Student: What is the target, and where does the binder sit?

Tutor: It is a VOC family protein from Actinomycetota, possibly just one domain of it. The binder, a nanobody, is modelled against a patch of strands and loops bearing several tyrosines. Every structure and outcome here comes from computation, with nothing measured.

Student: Here is the target: MPEQPATISYIELPATELKDTKSFYTAVFGWSWVDYGPNYAAFAGAGIDGGFNTEATPATPHESGAESSNGPFVLFAANDLGAMERKIRDAGGEIVSGPYAYPGGNRFHFRDPSGNILGVYKSG

And the starting nanobody: EVQLVESGGGLVQPGGSLRLSCAASGYTFSIRAMGWYRQAPGKGREFVAAILINDLTLYADSVKGRFTISRDNSKNTVYLQMNSLRAEDTAVYYCAALISREKPYLYWGQGTQVTVSS

A model of the two together, with the target as the first chain:
Amino acid sequence: MPEQPATISYIELPATELKDTKSFYTAVFGWSWVDYGPNYAAFAGAGIDGGFNTEATPATPHESGAESSNGPFVLFAANDLGAMERKIRDAGGEIVSGPYAYPGGNRFHFRDPSGNILGVYKSG
Amino acid sequence: EVQLVESGGGLVQPGGSLRLSCAASGYTFSIRAMGWYRQAPGKGREFVAAILINDLTLYADSVKGRFTISRDNSKNTVYLQMNSLRAEDTAVYYCAALISREKPYLYWGQGTQVTVSS
Repeated sequence: MPEQPATISYIELPATELKDTKSFYTAVFGWSWVDYGPNYAAFAGAGIDGGFNTEATPATPHESGAESSNGPFVLFAANDLGAMERKIRDAGGEIVSGPYAYPGGNRFHFRDPSGNILGVYKSG
Repeated sequence: EVQLVESGGGLVQPGGSLRLSCAASGYTFSIRAMGWYRQAPGKGREFVAAILINDLTLYADSVKGRFTISRDNSKNTVYLQMNSLRAEDTAVYYCAALISREKPYLYWGQGTQVTVSS
């Protein structure tokens, strides 16, 4: 069998609490969950394997006022940024930057219930 | 159709060890996760251990340090090494597999009885 180059195949994110995290990502992105004990939940429906781990600490402290992630920055593609902003706010998330234009389209940044900062973009 | 066949259950004294096996067959894509759940009489099914497609292993707090999950990808088999067994570990142990990245549906084995009794 041919040697395969290494690829990104799994995304793990920290969470302060799984119940709030699952509720947020279900409401905003329609994700489903498989629980692996009280400290880990894997998501389904994201297009890549991944999960949330309560034994990890978010890279960007919630109280910092930060508008960008101090660690890797995960972006979600969306067709309607306004609708996504409303979903995020309605689910208890915070818009921390944008929407703003960049050469590839428009995007905004949000903070999830655990303080992770992520982005949503629309290609232009 | 995914099929899961468990083996290795039995009667053991407190402090003893057992090794459970679960062989998976009947699938066309890599299994996203395999694991073990257990159900004691009159109780709900509870998570015990899982090994994910990225080889991350996860354990319920009640079994950490005593149980070890592992996988032999060449045989599509997951193992649960159970050491320092206690009476409260008595349960039917079910193998479970997650096949899809898109849906959280677990496939289940028929279960194997583990009884820890003096």

Numbering runs sequentially along each chain, without an antibody scheme, and all replacements are in the nanobody. Round one is Arg32→Lys/Ile53→Ser/Leu98→Phe/Leu106→Met. Arg32 in CDR1 forms a salt bridge with target Asp49, and Ile53 in CDR2 grazes target Tyr10 and Asp49. In CDR3, Leu98 rests on target Val34, which Leu106 only brushes. What happens?

Tutor: The modelled interaction gets much weaker. No reliable pose emerges, so the blame cannot be assigned, and the starting design remains the baseline.

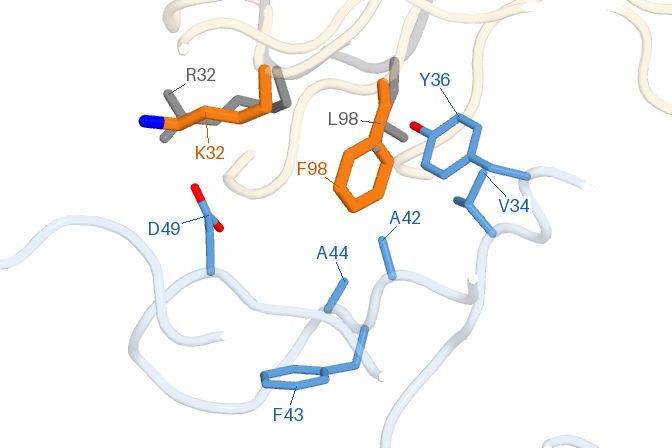
Leu98→Phe and Arg32→Lys near target Val34, Tyr36 and Asp49, with old side chains gray, new ones orange and target residues blue. The close-ups each come from a single predicted structure, whose polar contacts are dashed; the text goes by what most predictions agree on, which may be fewer bonds.

Student: What about Leu52→Phe/Ile53→Asn? Leu52, in CDR2, lies against target Tyr36 and Tyr40, while Ile53 has just those light contacts.

Tutor: The pair is predicted to weaken binding sharply and is dropped. The placement is uncertain. Phenylalanine may crowd the tyrosines, but the asparagine could also be responsible.

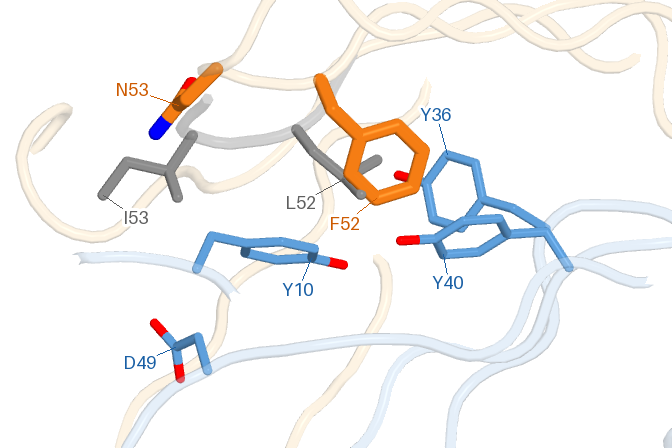
Leu52→Phe and Ile53→Asn beside target Tyr10, Tyr36, Tyr40 and Asp49.

Student: Next is Pro104→Ser, in CDR3, where proline leans on target Ser32.

Tutor: The modelled interaction gets stronger, making this the baseline. Serine hydrogen-bonds to target Ser32 through both backbone and side chain, and also nestles against target Trp33. Proline has neither a backbone NH nor a hydroxyl, which probably explains the gain beside this strand.

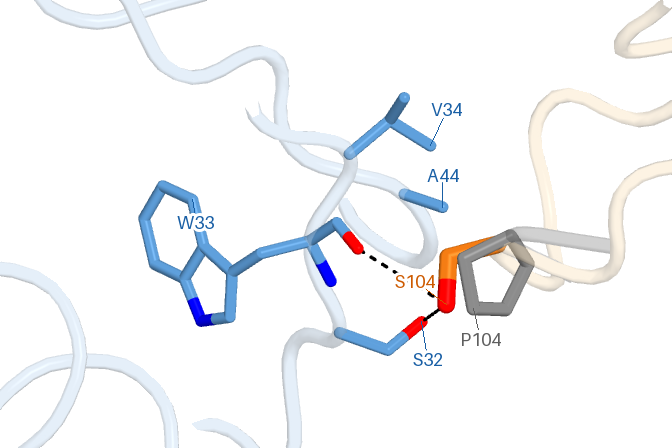
Pro104→Ser with target Ser32, Trp33, Val34 and Ala44.

Student: And Leu52→Gly/Ile53→Val/Leu98→Ile/Ser104→Thr? Leu52 now touches target Tyr10 as well as Tyr36 and Tyr40. Ile53 is still peripheral, Leu98 meets target Val34, and Ser104 has its hydrogen bonds.

Tutor: Predicted binding is far weaker, so the baseline stands. There is no trustworthy pose to inspect. Glycine would remove the side chain lying on the tyrosines, though any of these replacements could contribute.

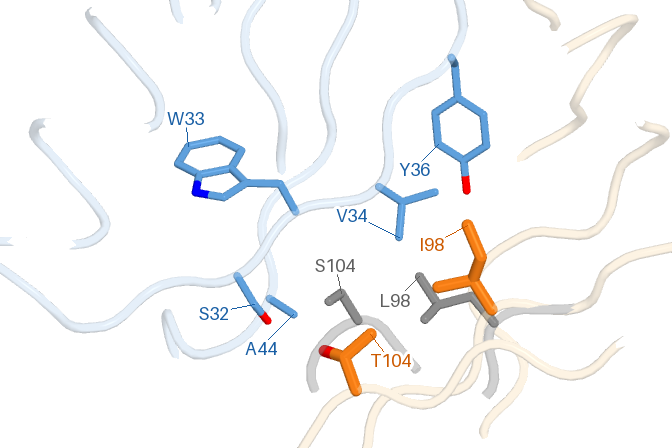
Ser104→Thr and Leu98→Ile, overlaid on the baseline pose near target Ser32, Trp33, Val34 and Tyr36.

Student: How does Leu58→Trp/Arg101→Tyr fare? Leu58 in CDR2 sits on target Tyr36 and Tyr40. Arg101 in CDR3 hydrogen-bonds to the backbone of target Gly45 and Gly47 and lies along target Ile48 and Asp49.

Tutor: It greatly weakens the modelled interaction and is discarded. With no dependable pose, this round cannot say which aromatic ring is at fault.

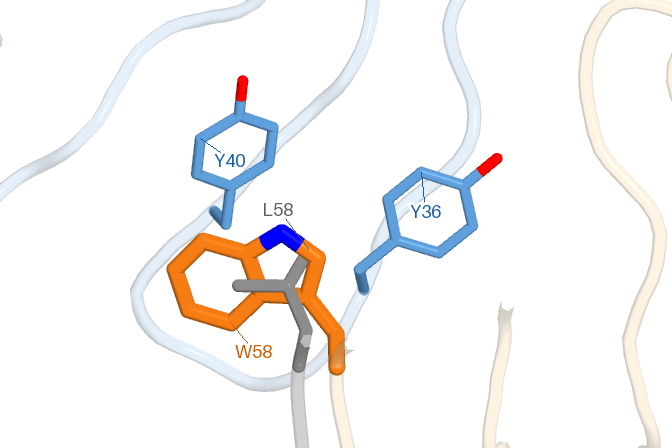
Leu58→Trp next to target Tyr36 and Tyr40.

Student: What does Leu98→Pro do alone, given leucine's contact with target Val34?

Tutor: Predicted binding is about the same, and the baseline keeps leucine. Proline leaves Val34 and just skims target Tyr36. Elsewhere, binder Ile53 settles against target Tyr10, while binder Arg101 loses its hydrogen bond to target Gly47. Either these shifts offset each other, or leucine's contact matters little.

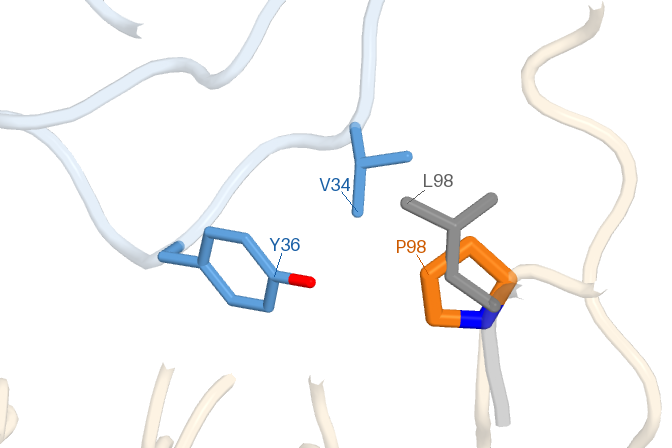
Leu98→Pro near target Val34 and Tyr36.

Student: Then comes Leu56→Lys/Arg101→Ile. Leu56 in CDR2 touches target Tyr40, and Arg101 holds the target loop from Gly45 to Asp49.

Tutor: Together they are predicted to strengthen binding, and both enter the baseline. Lys56 stays against Tyr40 and adds a salt bridge to target Glu12, as suits a long hydrocarbon chain with a charged tip. Ile101 keeps the backbone-to-backbone hydrogen bond with Gly45 and rests on target Gly47 and Ile48, so arginine seems dispensable. Neither replacement can take the credit alone.

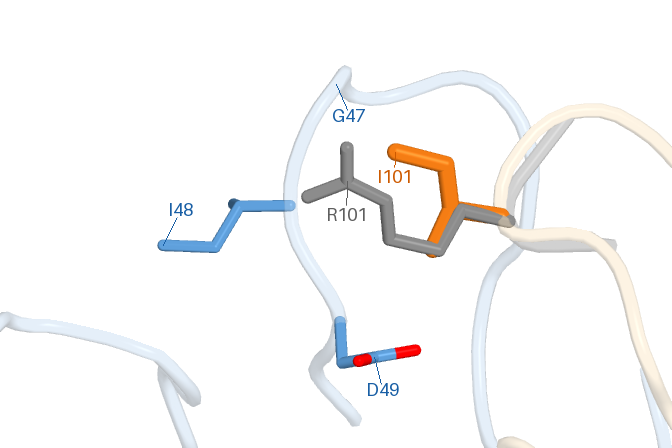
Arg101→Ile alongside target Gly47, Ile48 and Asp49.

Student: What about Leu58→Trp by itself, where leucine contacts target Tyr36 and Tyr40?

Tutor: The modelled interaction gets much weaker, and leucine stays. No credible pose is found, but this time the cause is isolated. Tryptophan is probably too bulky beside those rings, which could also account for its earlier result with Arg101→Tyr.

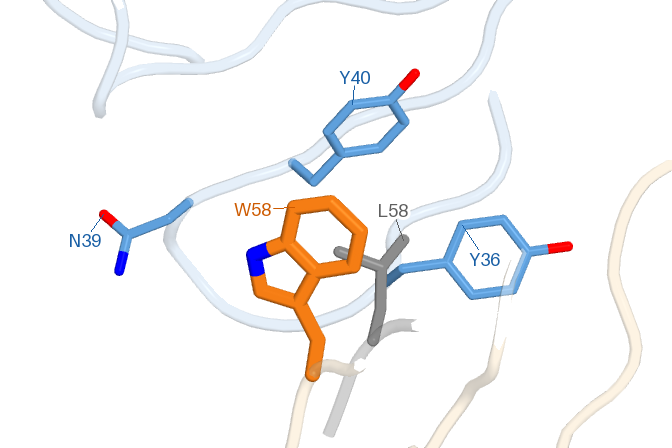
Leu58→Trp among target Tyr36, Asn39 and Tyr40.

Student: Now Asn54→Phe/Leu98→Pro/Lys103→Thr/Tyr105→Asp. Asn54 in CDR2 meets target Tyr10, and Leu98 meets target Val34. In CDR3, Lys103 grazes target Ser32 and Ala44, and Tyr105 has no lasting contact.

Tutor: The modelled interaction gets stronger, and all four are carried forward. Phe54 lies on Tyr10, Pro98 skims target Tyr36, Thr103 keeps the same faint contacts, and Asp105 has no consistent partner. Ring-against-ring packing at Tyr10 is a plausible reason, but nothing isolates it. The gain comes even though binder Lys56 loses its salt bridge to target Glu12.

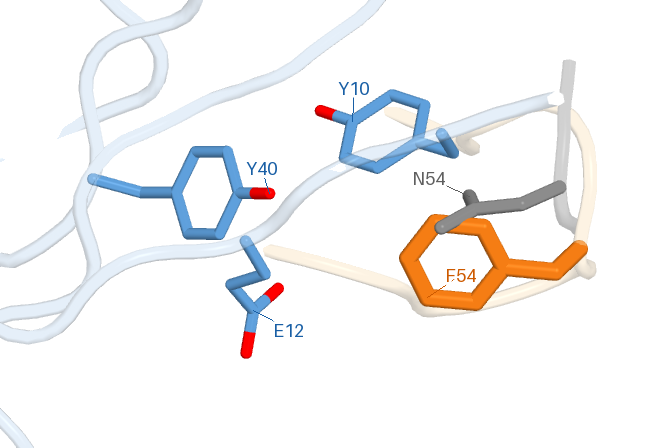
Asn54→Phe with target Tyr10, Glu12 and Tyr40.

Student: What follows from Arg32→Glu/Leu52→Ile/Pro98→Gly/Leu106→Met? Arg32 pairs with target Asp49, Leu52 sits on target Tyr36 and Tyr40, Pro98 brushes Tyr36, and Leu106 now rests on target Val34.

Tutor: A large loss of predicted binding, so none is kept. The pose is unresolved. Glutamate would put a negative charge opposite Asp49, making repulsion a reasonable suspect, though the other replacements may matter too.

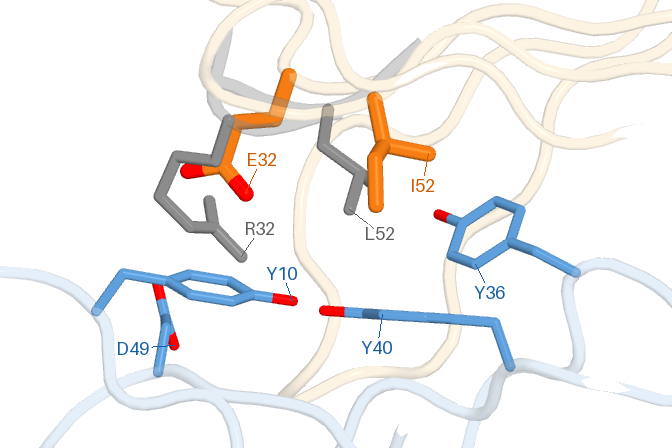
Leu52→Ile and Arg32→Glu near target Tyr10, Tyr36, Tyr40 and Asp49.

Student: And Phe54→Tyr/Lys56→Arg, with Phe54 against target Tyr10 and Lys56 against target Tyr40?

Tutor: The modelled interaction hardly changes, and neither does the baseline. Arg56 keeps Tyr40, forms salt bridges with target Glu12 and Glu55, and hydrogen-bonds to target Asn53. Tyr54 leaves Tyr10 and only grazes Glu12. Gains and losses may cancel, or the new polar contacts may be worth little once they displace water.

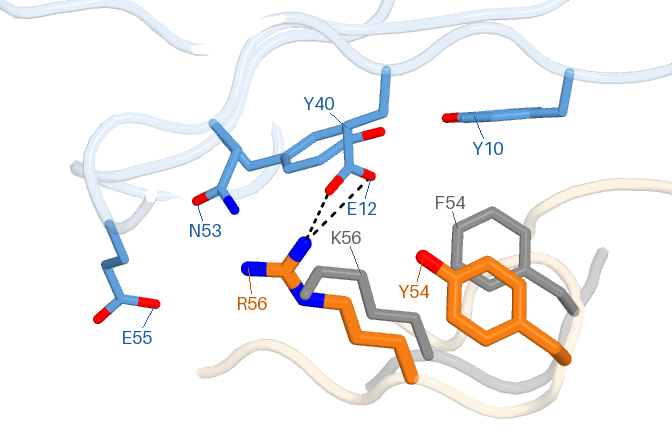
Lys56→Arg and Phe54→Tyr amid target Tyr10, Glu12, Tyr40, Asn53 and Glu55.

Student: How about Ile101→Val? Isoleucine has its backbone bond to target Gly45 and leans on target Gly47.

Tutor: Predicted binding holds roughly steady, and isoleucine stays. Valine keeps that bond and touches target Gly47, Ile48 and Asp49. Arginine, isoleucine and valine all make the backbone bond, suggesting it tolerates quite different side chains.

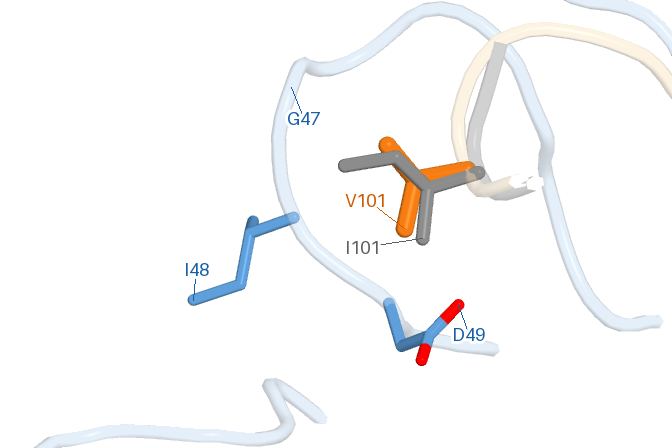
Ile101→Val beside target Gly47, Ile48 and Asp49.

Student: Consider Phe54→Met/Leu58→Trp/Thr103→Asn/Ser104→Met. Phe54 contacts target Tyr10, and Leu58 target Tyr36 and Tyr40. Thr103 brushes target Ser32 and Ala44, while Ser104 bonds to Ser32 and touches target Trp33.

Tutor: This is predicted to weaken binding greatly and is set aside. It yields no convincing pose. Trp58 was enough for a similar loss before, so we learn little about the others.

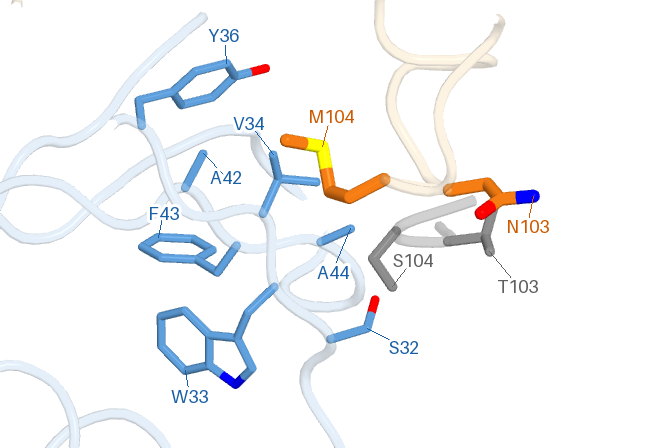
Ser104→Met and Thr103→Asn near target Ser32, Trp33, Val34 and Ala44.

Student: What does Ser104→Asn do to a position that hydrogen-bonds with target Ser32 and packs against target Trp33?

Tutor: The modelled interaction gets far weaker, so serine stays. Asparagine keeps the backbone bond and the packing, reaches target Val34 and Ala44, and hydrogen-bonds to the backbone of target Ala42, but the side-chain bond to Ser32 disappears. The contacts alone don't explain so large a loss. Perhaps the bigger side chain strains the fit.

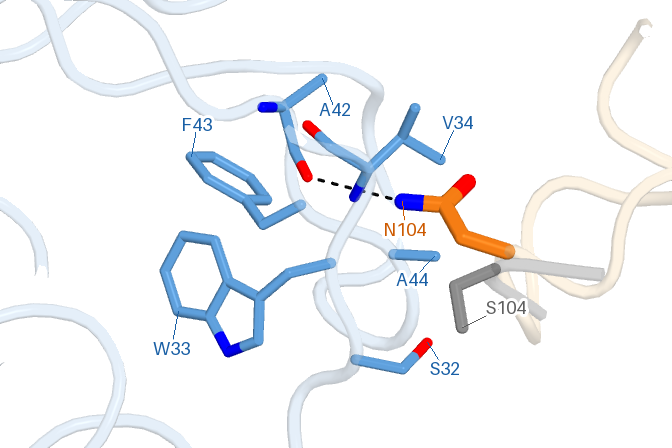
Ser104→Asn with target Ser32, Trp33, Val34, Ala42 and Ala44.

Student: And Leu106→Asn, where leucine covers target Val34?

Tutor: It is predicted to weaken binding, and leucine is retained. Asparagine makes no persistent contact with the target, probably because a shorter, polar side chain is a poor partner for valine.

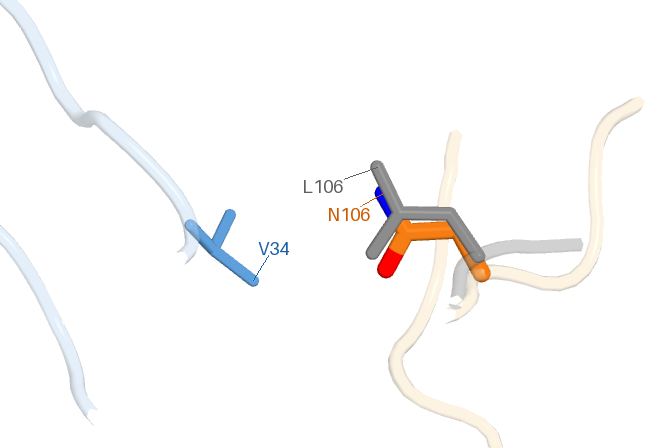
Leu106→Asn near target Val34.

Student: Which design is best overall?

Tutor: The one carrying Asn54→Phe/Leu56→Lys/Leu98→Pro/Arg101→Ile/Lys103→Thr/Pro104→Ser/Tyr105→Asp. Its predicted binding is far stronger than the starting design's, although the modelled interface is only moderately certain.

Its sequence is: EVQLVESGGGLVQPGGSLRLSCAASGYTFSIRAMGWYRQAPGKGREFVAAILIFDKTLYADSVKGRFTISRDNSKNTVYLQMNSLRAEDTAVYYCAAPISIETSDLYWGQGTQVTVSS

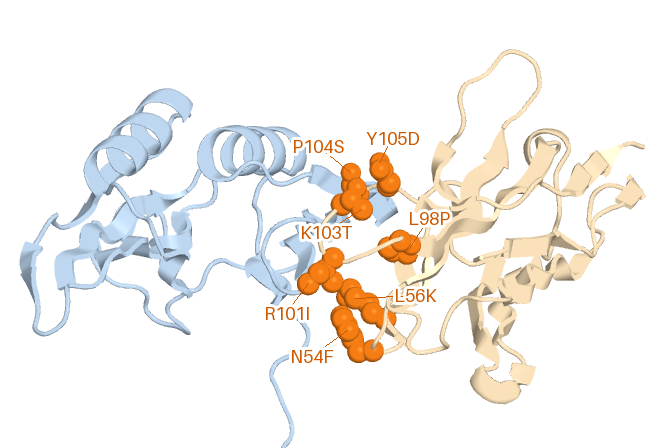
The whole final complex, with the target pale blue, the binder pale orange and side chains that differ from the start as orange spheres.

Student: So what does this target want from a binder?

Tutor: The predictions favor compact hydrophobic side chains against target Tyr36 and Tyr40, supplied by binder Leu52 and Leu58, with binder Phe47 and Ala50 also on Tyr36. They favor a small hydrogen-bonding serine at binder position 104, facing target Ser32, and a nonpolar leucine at 106, over target Val34. Binder position 101 bonds through its backbone to target Gly45, with isoleucine and valine about equally suitable.

Less certain, because they are never varied alone, are binder Phe54 on target Tyr10, a long positive side chain at binder position 56 along target Tyr40, and binder Arg32 opposite target Asp49. The clearest things to avoid are tryptophan at binder position 58 and asparagine at 104 or 106. Extra contacts do not by themselves mean stronger predicted binding.